Edits to a minibinder against a DUF1905 domain-containing protein

The target was a DUF1905 domain-containing protein from a Dehalococcoidia bacterium.

Target sequence: MRRSGEEAHVTAHRFRAKLYAVGVNRCVDVPPEISEALGFETHIRVKGRVGDEPYRSNLAPRGSGMHRLFVHSDIWRKLGVDVGDAVEVEIERDEQEWELTIPPDLAEAMPEGSEALEAFQALTVPNRKRFIDRIEETKTPATRKRRIEQGVQLLVERLRGSRRG

Starting binder, 81 residues: MITQKELMKVFDSLSKEEEKIYQNIVNNYDANKDEKKLKKAIKKVKSDKVLLLIAHFLLSLGEIEDEEFKKEIKEIFKKLQ

Predicted starting complex, target first:
Amino acid sequence: MRRSGEEAHVTAHRFRAKLYAVGVNRCVDVPPEISEALGFETHIRVKGRVGDEPYRSNLAPRGSGMHRLFVHSDIWRKLGVDVGDAVEVEIERDEQEWELTIPPDLAEAMPEGSEALEAFQALTVPNRKRFIDRIEETKTPATRKRRIEQGVQLLVERLRGSRRG
Amino acid sequence: MITQKELMKVFDSLSKEEEKIYQNIVNNYDANKDEKKLKKAIKKVKSDKVLLLIAHFLLSLGEIEDEEFKKEIKEIFKKLQ
């Protein structure tokens, strides 16, 4: 089964929120429904606009799976807004090509044309990074080999499950 | 107690290098919540202005869990404001 999500629609979310301060930094809370729609990650890279200004940043956690958006000083000063003022925000996930280096031993476990490679490529970029990081944090070759084998097997099993269901 | 207006004056007075150090430390902590890395980074800061701003940020955010580190941040803020 090909993941239907290869052509996934990225939806911009719009909201109005009140600026508040954390030290010299200004931020707004992301509404819960938009936070859930953007994702489950603790930090989410976003792009869009604050007021009329193009904007790119990371959402930061504010507890319970919710997020806040820091607004840089050059932006809130340019807009003429400050603490207590409401701003219009439009954001969507900022999909980026991560320059991931796939270790040679992982690459050997995922040959061209294999279900293993297909399953790995079906992961989101952040999840590919996490998979690689877990392999790279291992301290012995035996543990590393086992982690590669078990991880790839799990990916293939999930891919096969999606095709049957 | 330092006012928000006074705090902003301190921020506006930072050199470009001081602002870069401030933003790097704050953004790294905000991105990963790693208190050990944060403590190490703070120890390397030589600018009292940057230290004051970081201390105020951390106290305003209220997320530091290590009680000894929290006391250290409060002491830095009290001394420098």
């Amino acid at each position: 089964m090909r993941r239907s999500g290869e052509e996934a629609h990225v939806t911009a979310h719009r909201f109005r929120a009140k600026l508040y301060a954390v030290g010299v930094n200004r931020c707004v809370d992301v509404p819960p429904e938009i936070s859930e729609a953007l994702g489950f990650e603790t930090h989410i890279r976003v792009k869009g606009r604050v007021g009329d200004e193009p904007y790119r940043s990371n959402l930061a956690p504010r507890g319970s799976g919710m997020h806040r958006l820091f607004v840089h000083s050059d932006i809130w000063r340019k807009l003429g807004v400050d603490v207590g003022d409401a701003v219009e925000v439009e954001i969507e996930r900022d999909e980026q090509e991560w320059e991931l280096t796939i270790p040679p031993d992982l690459a050997e476990a995922m040959p061209e044309g294999s279900e293993a490679l297909e399953a790995f490529q079906a992961l989101t970029v952040p999840n590919r990074k996490r998979f690689i990081d877990r392999i790279e944090e291992t301290k012995t070759p035996a543990t590393r080999k086992r982690r590669i084998e078990q991880g790839v097997q799990l990916l293939v099993e999930r891919l096969r499950g999606s095709r049957r269901g | 107690m330092i006012t928000q207006k006074e705090l902003m004056k301190v921020f506006d007075s930072l050199s470009k290098e001081e602002e870069k150090i401030y933003q790097n430390i704050v953004n790294n902590y905000d991105a990963n919540k790693d208190e050990k890395k944060l403590k190490k980074a703070i120890k390397k800061v030589k600018s009292d202005k940057v230290l004051l701003l970081i201390a105020h940020f951390l106290l305003s955010l209220g997320e530091i869990e290590d009680e000894e580190f929290k006391k250290e941040i409060k002491e830095i803020f009290k001394k420098l404001q």

All structures and changes in binding described here were computed, not measured.

The first design carried A31G, in the binder's second helix, where the backbone of A31 hydrogen-bonded to target H43. Adding this edit was predicted to make binding much weaker. No reliable bound arrangement emerged. Glycine keeps the backbone groups but favors helices less than alanine does, so it may have loosened this segment.

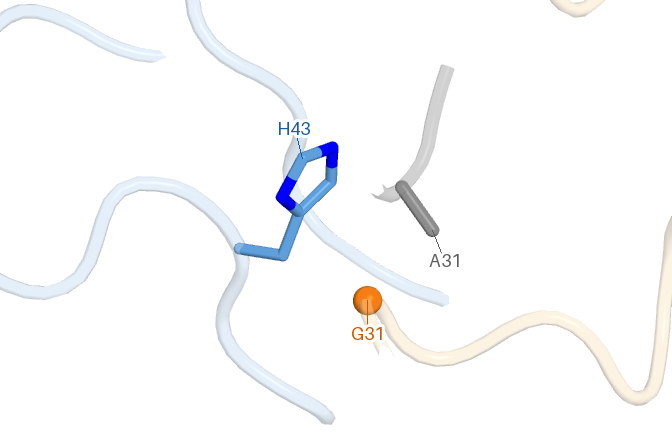
A31G beside target H43, with the old side chain in gray, the new one in orange and target residues in blue. Dashes in these pictures mark polar contacts in a single prediction; the text goes by what most predictions agree on, which may be fewer bonds.

Q4F/M8D changed the first helix, where Q4 hydrogen-bonded to the backbone of target G23 and M8 rested against target V24, R26 and W76. Predicted binding fell far below that of the parent, still the starting design, and the pose became uncertain. A short, charged aspartate may have suited this largely nonpolar patch poorly, though the phenylalanine could also have contributed.

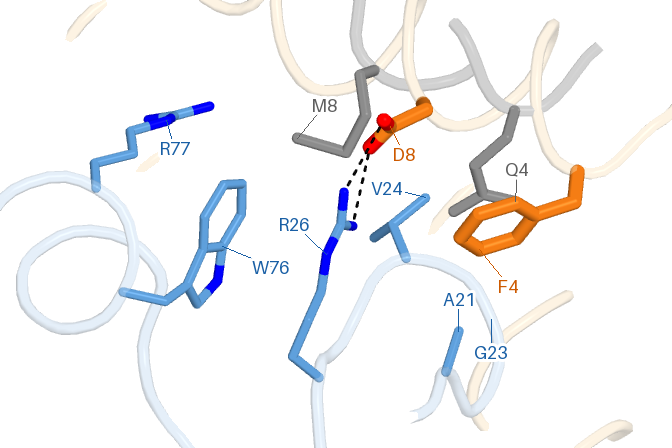
Q4F/M8D with target A21, G23, V24, R26, W76 and R77.

A31G/K33M paired the glycine edit with one in the following loop, where K33 lay against target P61 and near the like charge of target R68. With both in the binder, predicted affinity fell, and the complex could not be modelled with confidence. The loss was smaller than with A31G alone, perhaps because methionine relieved the repulsion.

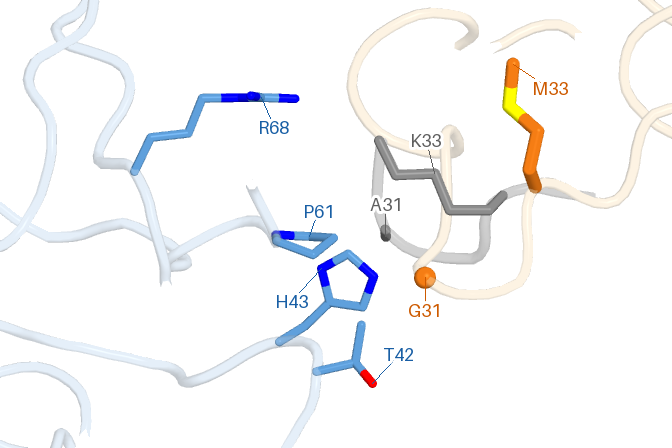
A31G/K33M laid onto the parent's pose, with target T42, H43, P61 and R68.

F57Y added a hydroxyl to a ring in the fourth helix that touched target V22 and F70. The calculation suggested poorer binding and gave no dependable pose. The hydroxyl may have been crowded, or buried without a hydrogen-bond partner.

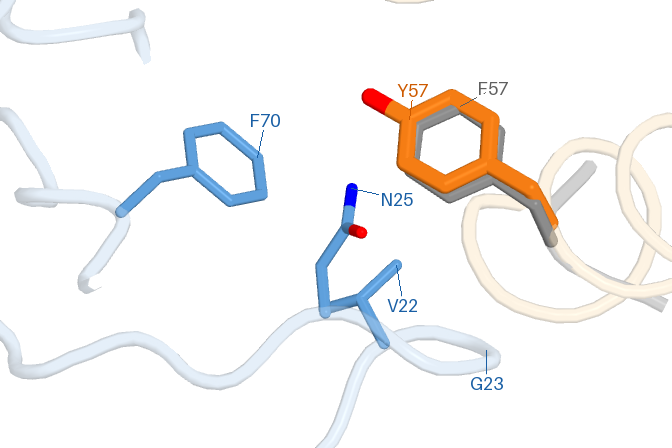
F57Y with target V22, G23, N25 and F70.

F57I/E63V replaced the same ring along with E63, a loop residue that formed a salt bridge with target R68. The pair was predicted to be strongly unfavorable, and the binder's placement was unresolved. Isoleucine lacks the ring's reach and flat face, and valine cannot form the salt bridge, so either could have been responsible.

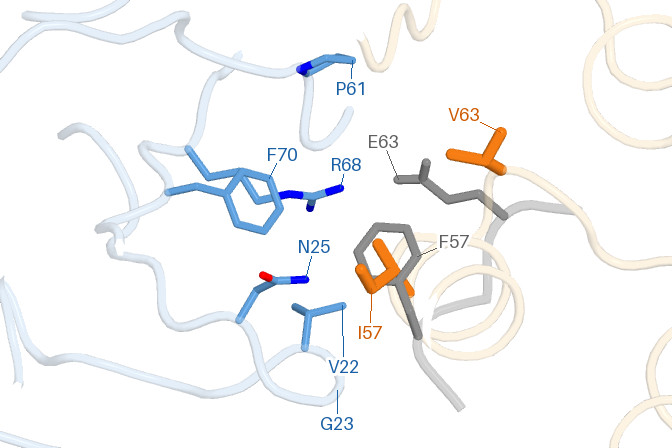
F57I/E63V laid onto the parent's pose, with target V22, G23, N25, P61, R68 and F70.

Y22S/N32T altered the second helix. Y22 leaned on target V24 and hydrogen-bonded to target N25, while N32 only grazed target H43. The variant's modelled grip was far looser than the parent's, with no trustworthy pose. Loss of the tyrosine seemed the likelier cause, since serine is probably too short to replace either contact.

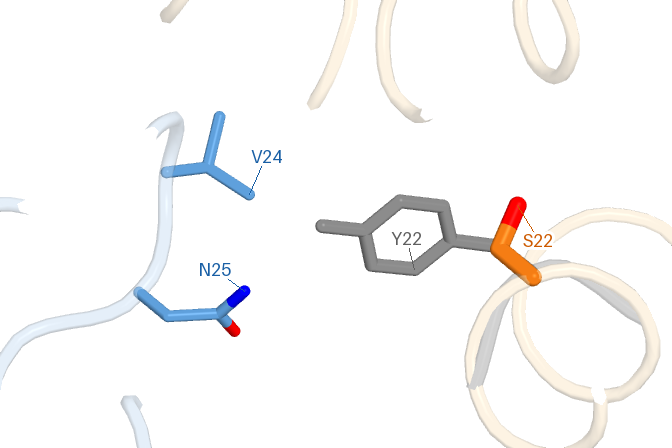
Y22S laid onto the parent's pose, with target V24 and N25.

L53I/S60P lay in the fourth helix, where L53 brushed target V24 and S60 sat against target V22. These edits were expected to weaken binding greatly, and no convincing complex was found. Proline lacks a backbone amide hydrogen and may have distorted the helix, although the isoleucine was not tested separately.

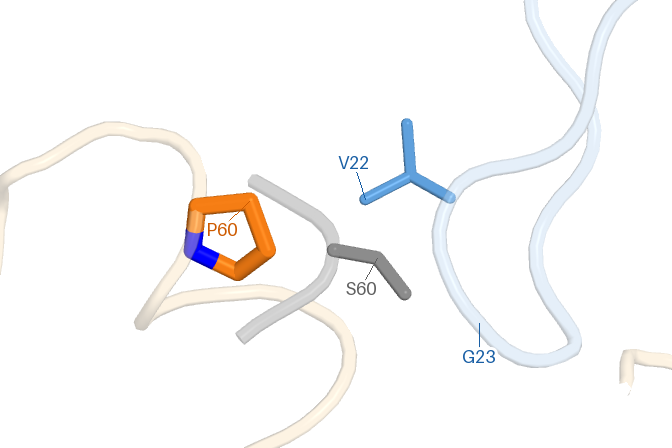
S60P laid onto the parent's pose, with target V22 and G23.

L7A/N27M shortened a first-helix leucine that touched target G23 and V24, and replaced a second-helix asparagine that had no lasting target contact. The result was a large predicted gain over the parent. A7 scarcely reached target V24, while M27 packed against target N25 and F70. Binder Q4 gained a hydrogen bond to target R26, and binder Y22 and Q23 added contacts with target N25, although the backbone of binder D30 lost its bond to target H43. Methionine may have supplied nonpolar contact while alanine let the helices settle differently, but their shares could not be separated. This design became the parent.

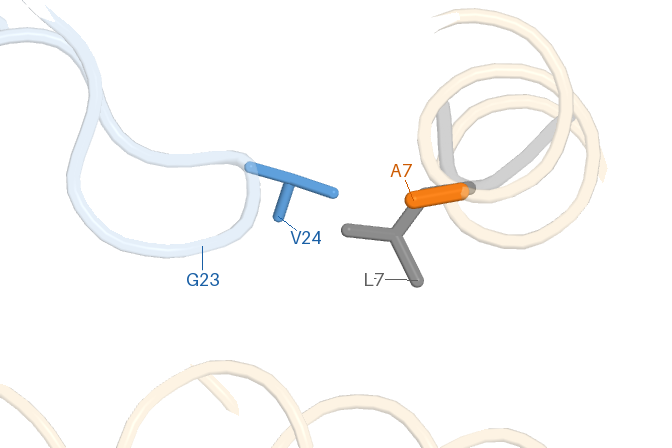
L7A with target G23 and V24.

K33G/H56Y removed the lysine beside target P61 and R68 and replaced a fourth-helix histidine that rested on target G23. With these edits, predicted affinity rose sharply. Y56 covered both G23 and V24 of the target, and G33 made only a glancing contact with target H43. Binder E19 formed a salt bridge with target R77, despite nearing the like charge of target D74. Binder Q23 traded its bond to target N25 for packing on target H72, and M27 lost its contacts with target N25 and F70. The larger ring and the removal of a repulsive charge could both have helped. Both edits were carried forward.

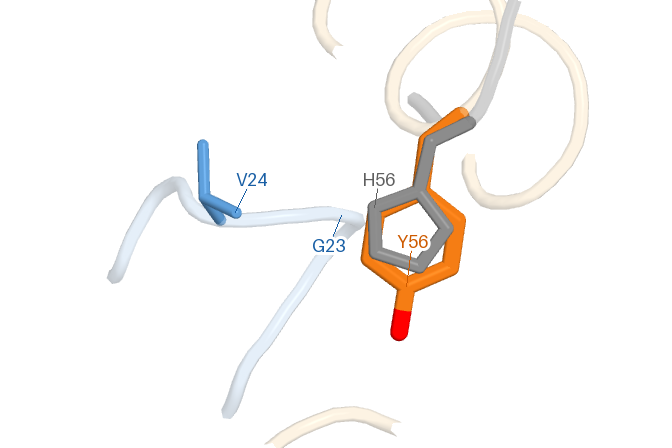
H56Y with target G23 and V24.

D30V replaced a second-helix aspartate lying against target F70. The calculation pointed to better binding. Valine kept that contact, and binder M27 returned to the same ring. Binder F11 also reached target R77, and binder A31 met target N58. A nonpolar side chain probably suited the aromatic surface better than a carboxylate, which is costly to withdraw from water. This design became the parent.

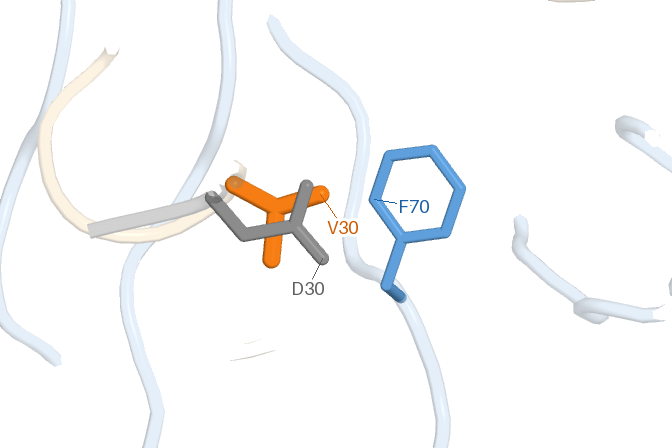
D30V with target F70.

M8H/S60D came next. In the parent, M8 touched target V24 and R26, while S60 touched target V22 and hydrogen-bonded to the backbone of target G23. The pair had essentially no predicted effect and was not kept. H8 retained only the V24 contact, whereas D60 preserved both of serine's interactions and also packed on G23. Binder Q23 and M27 gained contacts with target S73 and H72, respectively, but binder Q4 lost target R26, and binder F11 lost target S73 and R77. These shifts may have cancelled out.

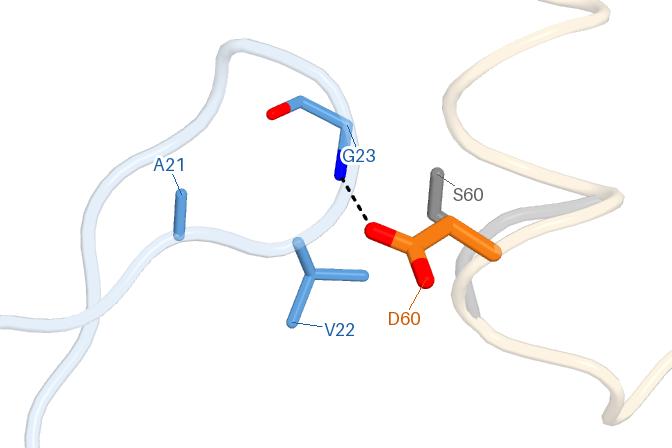
S60D with target A21, V22 and G23.

Q4A removed a glutamine that hydrogen-bonded to target R26 and the backbone of target G23. The modelled grip was about as tight as before, and the parent was retained. Alanine made no persistent contact, while binder M27 picked up target H72. The glutamine's bonds were probably worth little, as is common where water competes for polar groups.

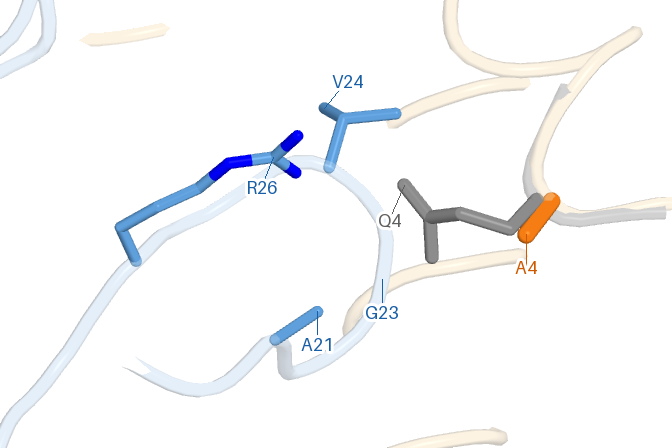
Q4A with target A21, G23, V24 and R26.

M8F/Y29H exchanged the methionine on target V24 and R26, together with a second-helix tyrosine that skimmed target H43. These edits were predicted to make little difference and were set aside. F8 added target A21 to the methionine's contacts, and H29 made no steady contact. As with M8H/S60D, binder Q23 gained contacts with target S73, while Q4 lost target R26 and F11 lost target S73 and R77. Position 8 apparently accepted various bulky side chains, with extra contact there offset elsewhere.

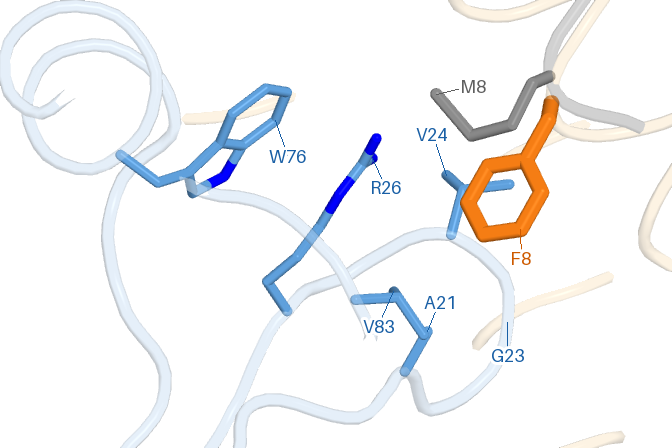
M8F with target A21, G23, V24, R26, W76 and V83.

Y29T/N32H changed two second-helix residues that were each in marginal contact with target H43. Computed binding showed a loss relative to the parent, which was kept. Both new residues still grazed H43, but binder M27 slipped off target F70. The contacts at the edited sites did not explain the loss, though threonine's branched side chain may have disturbed the helix.

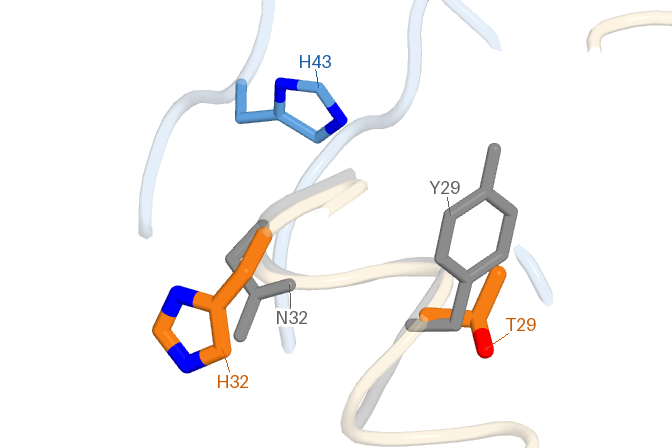
Y29T/N32H with target H43.

N32T alone replaced the asparagine at the fringe of target H43. Predicted affinity held roughly level, and the edit was not adopted. Threonine touched H43 just as lightly. This tolerance, though seen in a different parent, supported Y22S as the main cause of the earlier loss with Y22S/N32T.

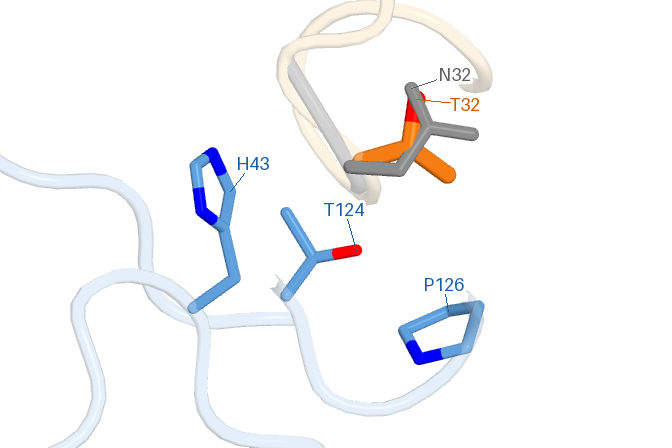
N32T with target H43, T124 and P126, the parent laid onto the new pose.

The best design carried L7A/N27M/D30V/K33G/H56Y. It was predicted to bind far better than the starting design, with a confidently modelled interface.

Final binder: MITQKEAMKVFDSLSKEEEKIYQNIVMNYVANGDEKKLKKAIKKVKSDKVLLLIAYFLLSLGEIEDEEFKKEIKEIFKKLQ

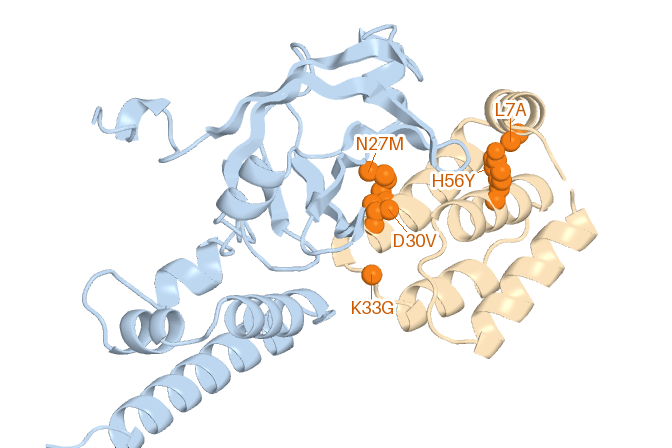
The final complex, with the target in pale blue, the binder in pale orange and side chains that differ from the start as orange spheres.

For this target, the predictions favored nonpolar and aromatic cover over V22, G23, V24 and F70. Binder F11, Y22, L53 and Y56 gathered around target V24, F57 and L61 met target V22, and M27, V30 and F57 lay against target F70. The clearest single-edit preferences were valine over aspartate at binder position 30, phenylalanine over tyrosine at 57 and alanine over glycine at 31. Alanine at 7 with methionine at 27, and glycine at 33 with tyrosine at 56, were favored as pairs.

Around this core, the favored design answered the target's arginines with acidic residues, placing D12 and E19 at target R77 and E63 at target R68, and it no longer held a lysine near R68. Binder positions 4 and 32 tolerated the single edits to alanine and threonine, respectively. On the evidence of paired edits, position 8 accepted bulky side chains and position 60 a small polar or acidic one. The predictions argued against removing the rings at 22 and 57, placing aspartate at 8 or putting proline at 60, although each of these was tried only alongside another edit.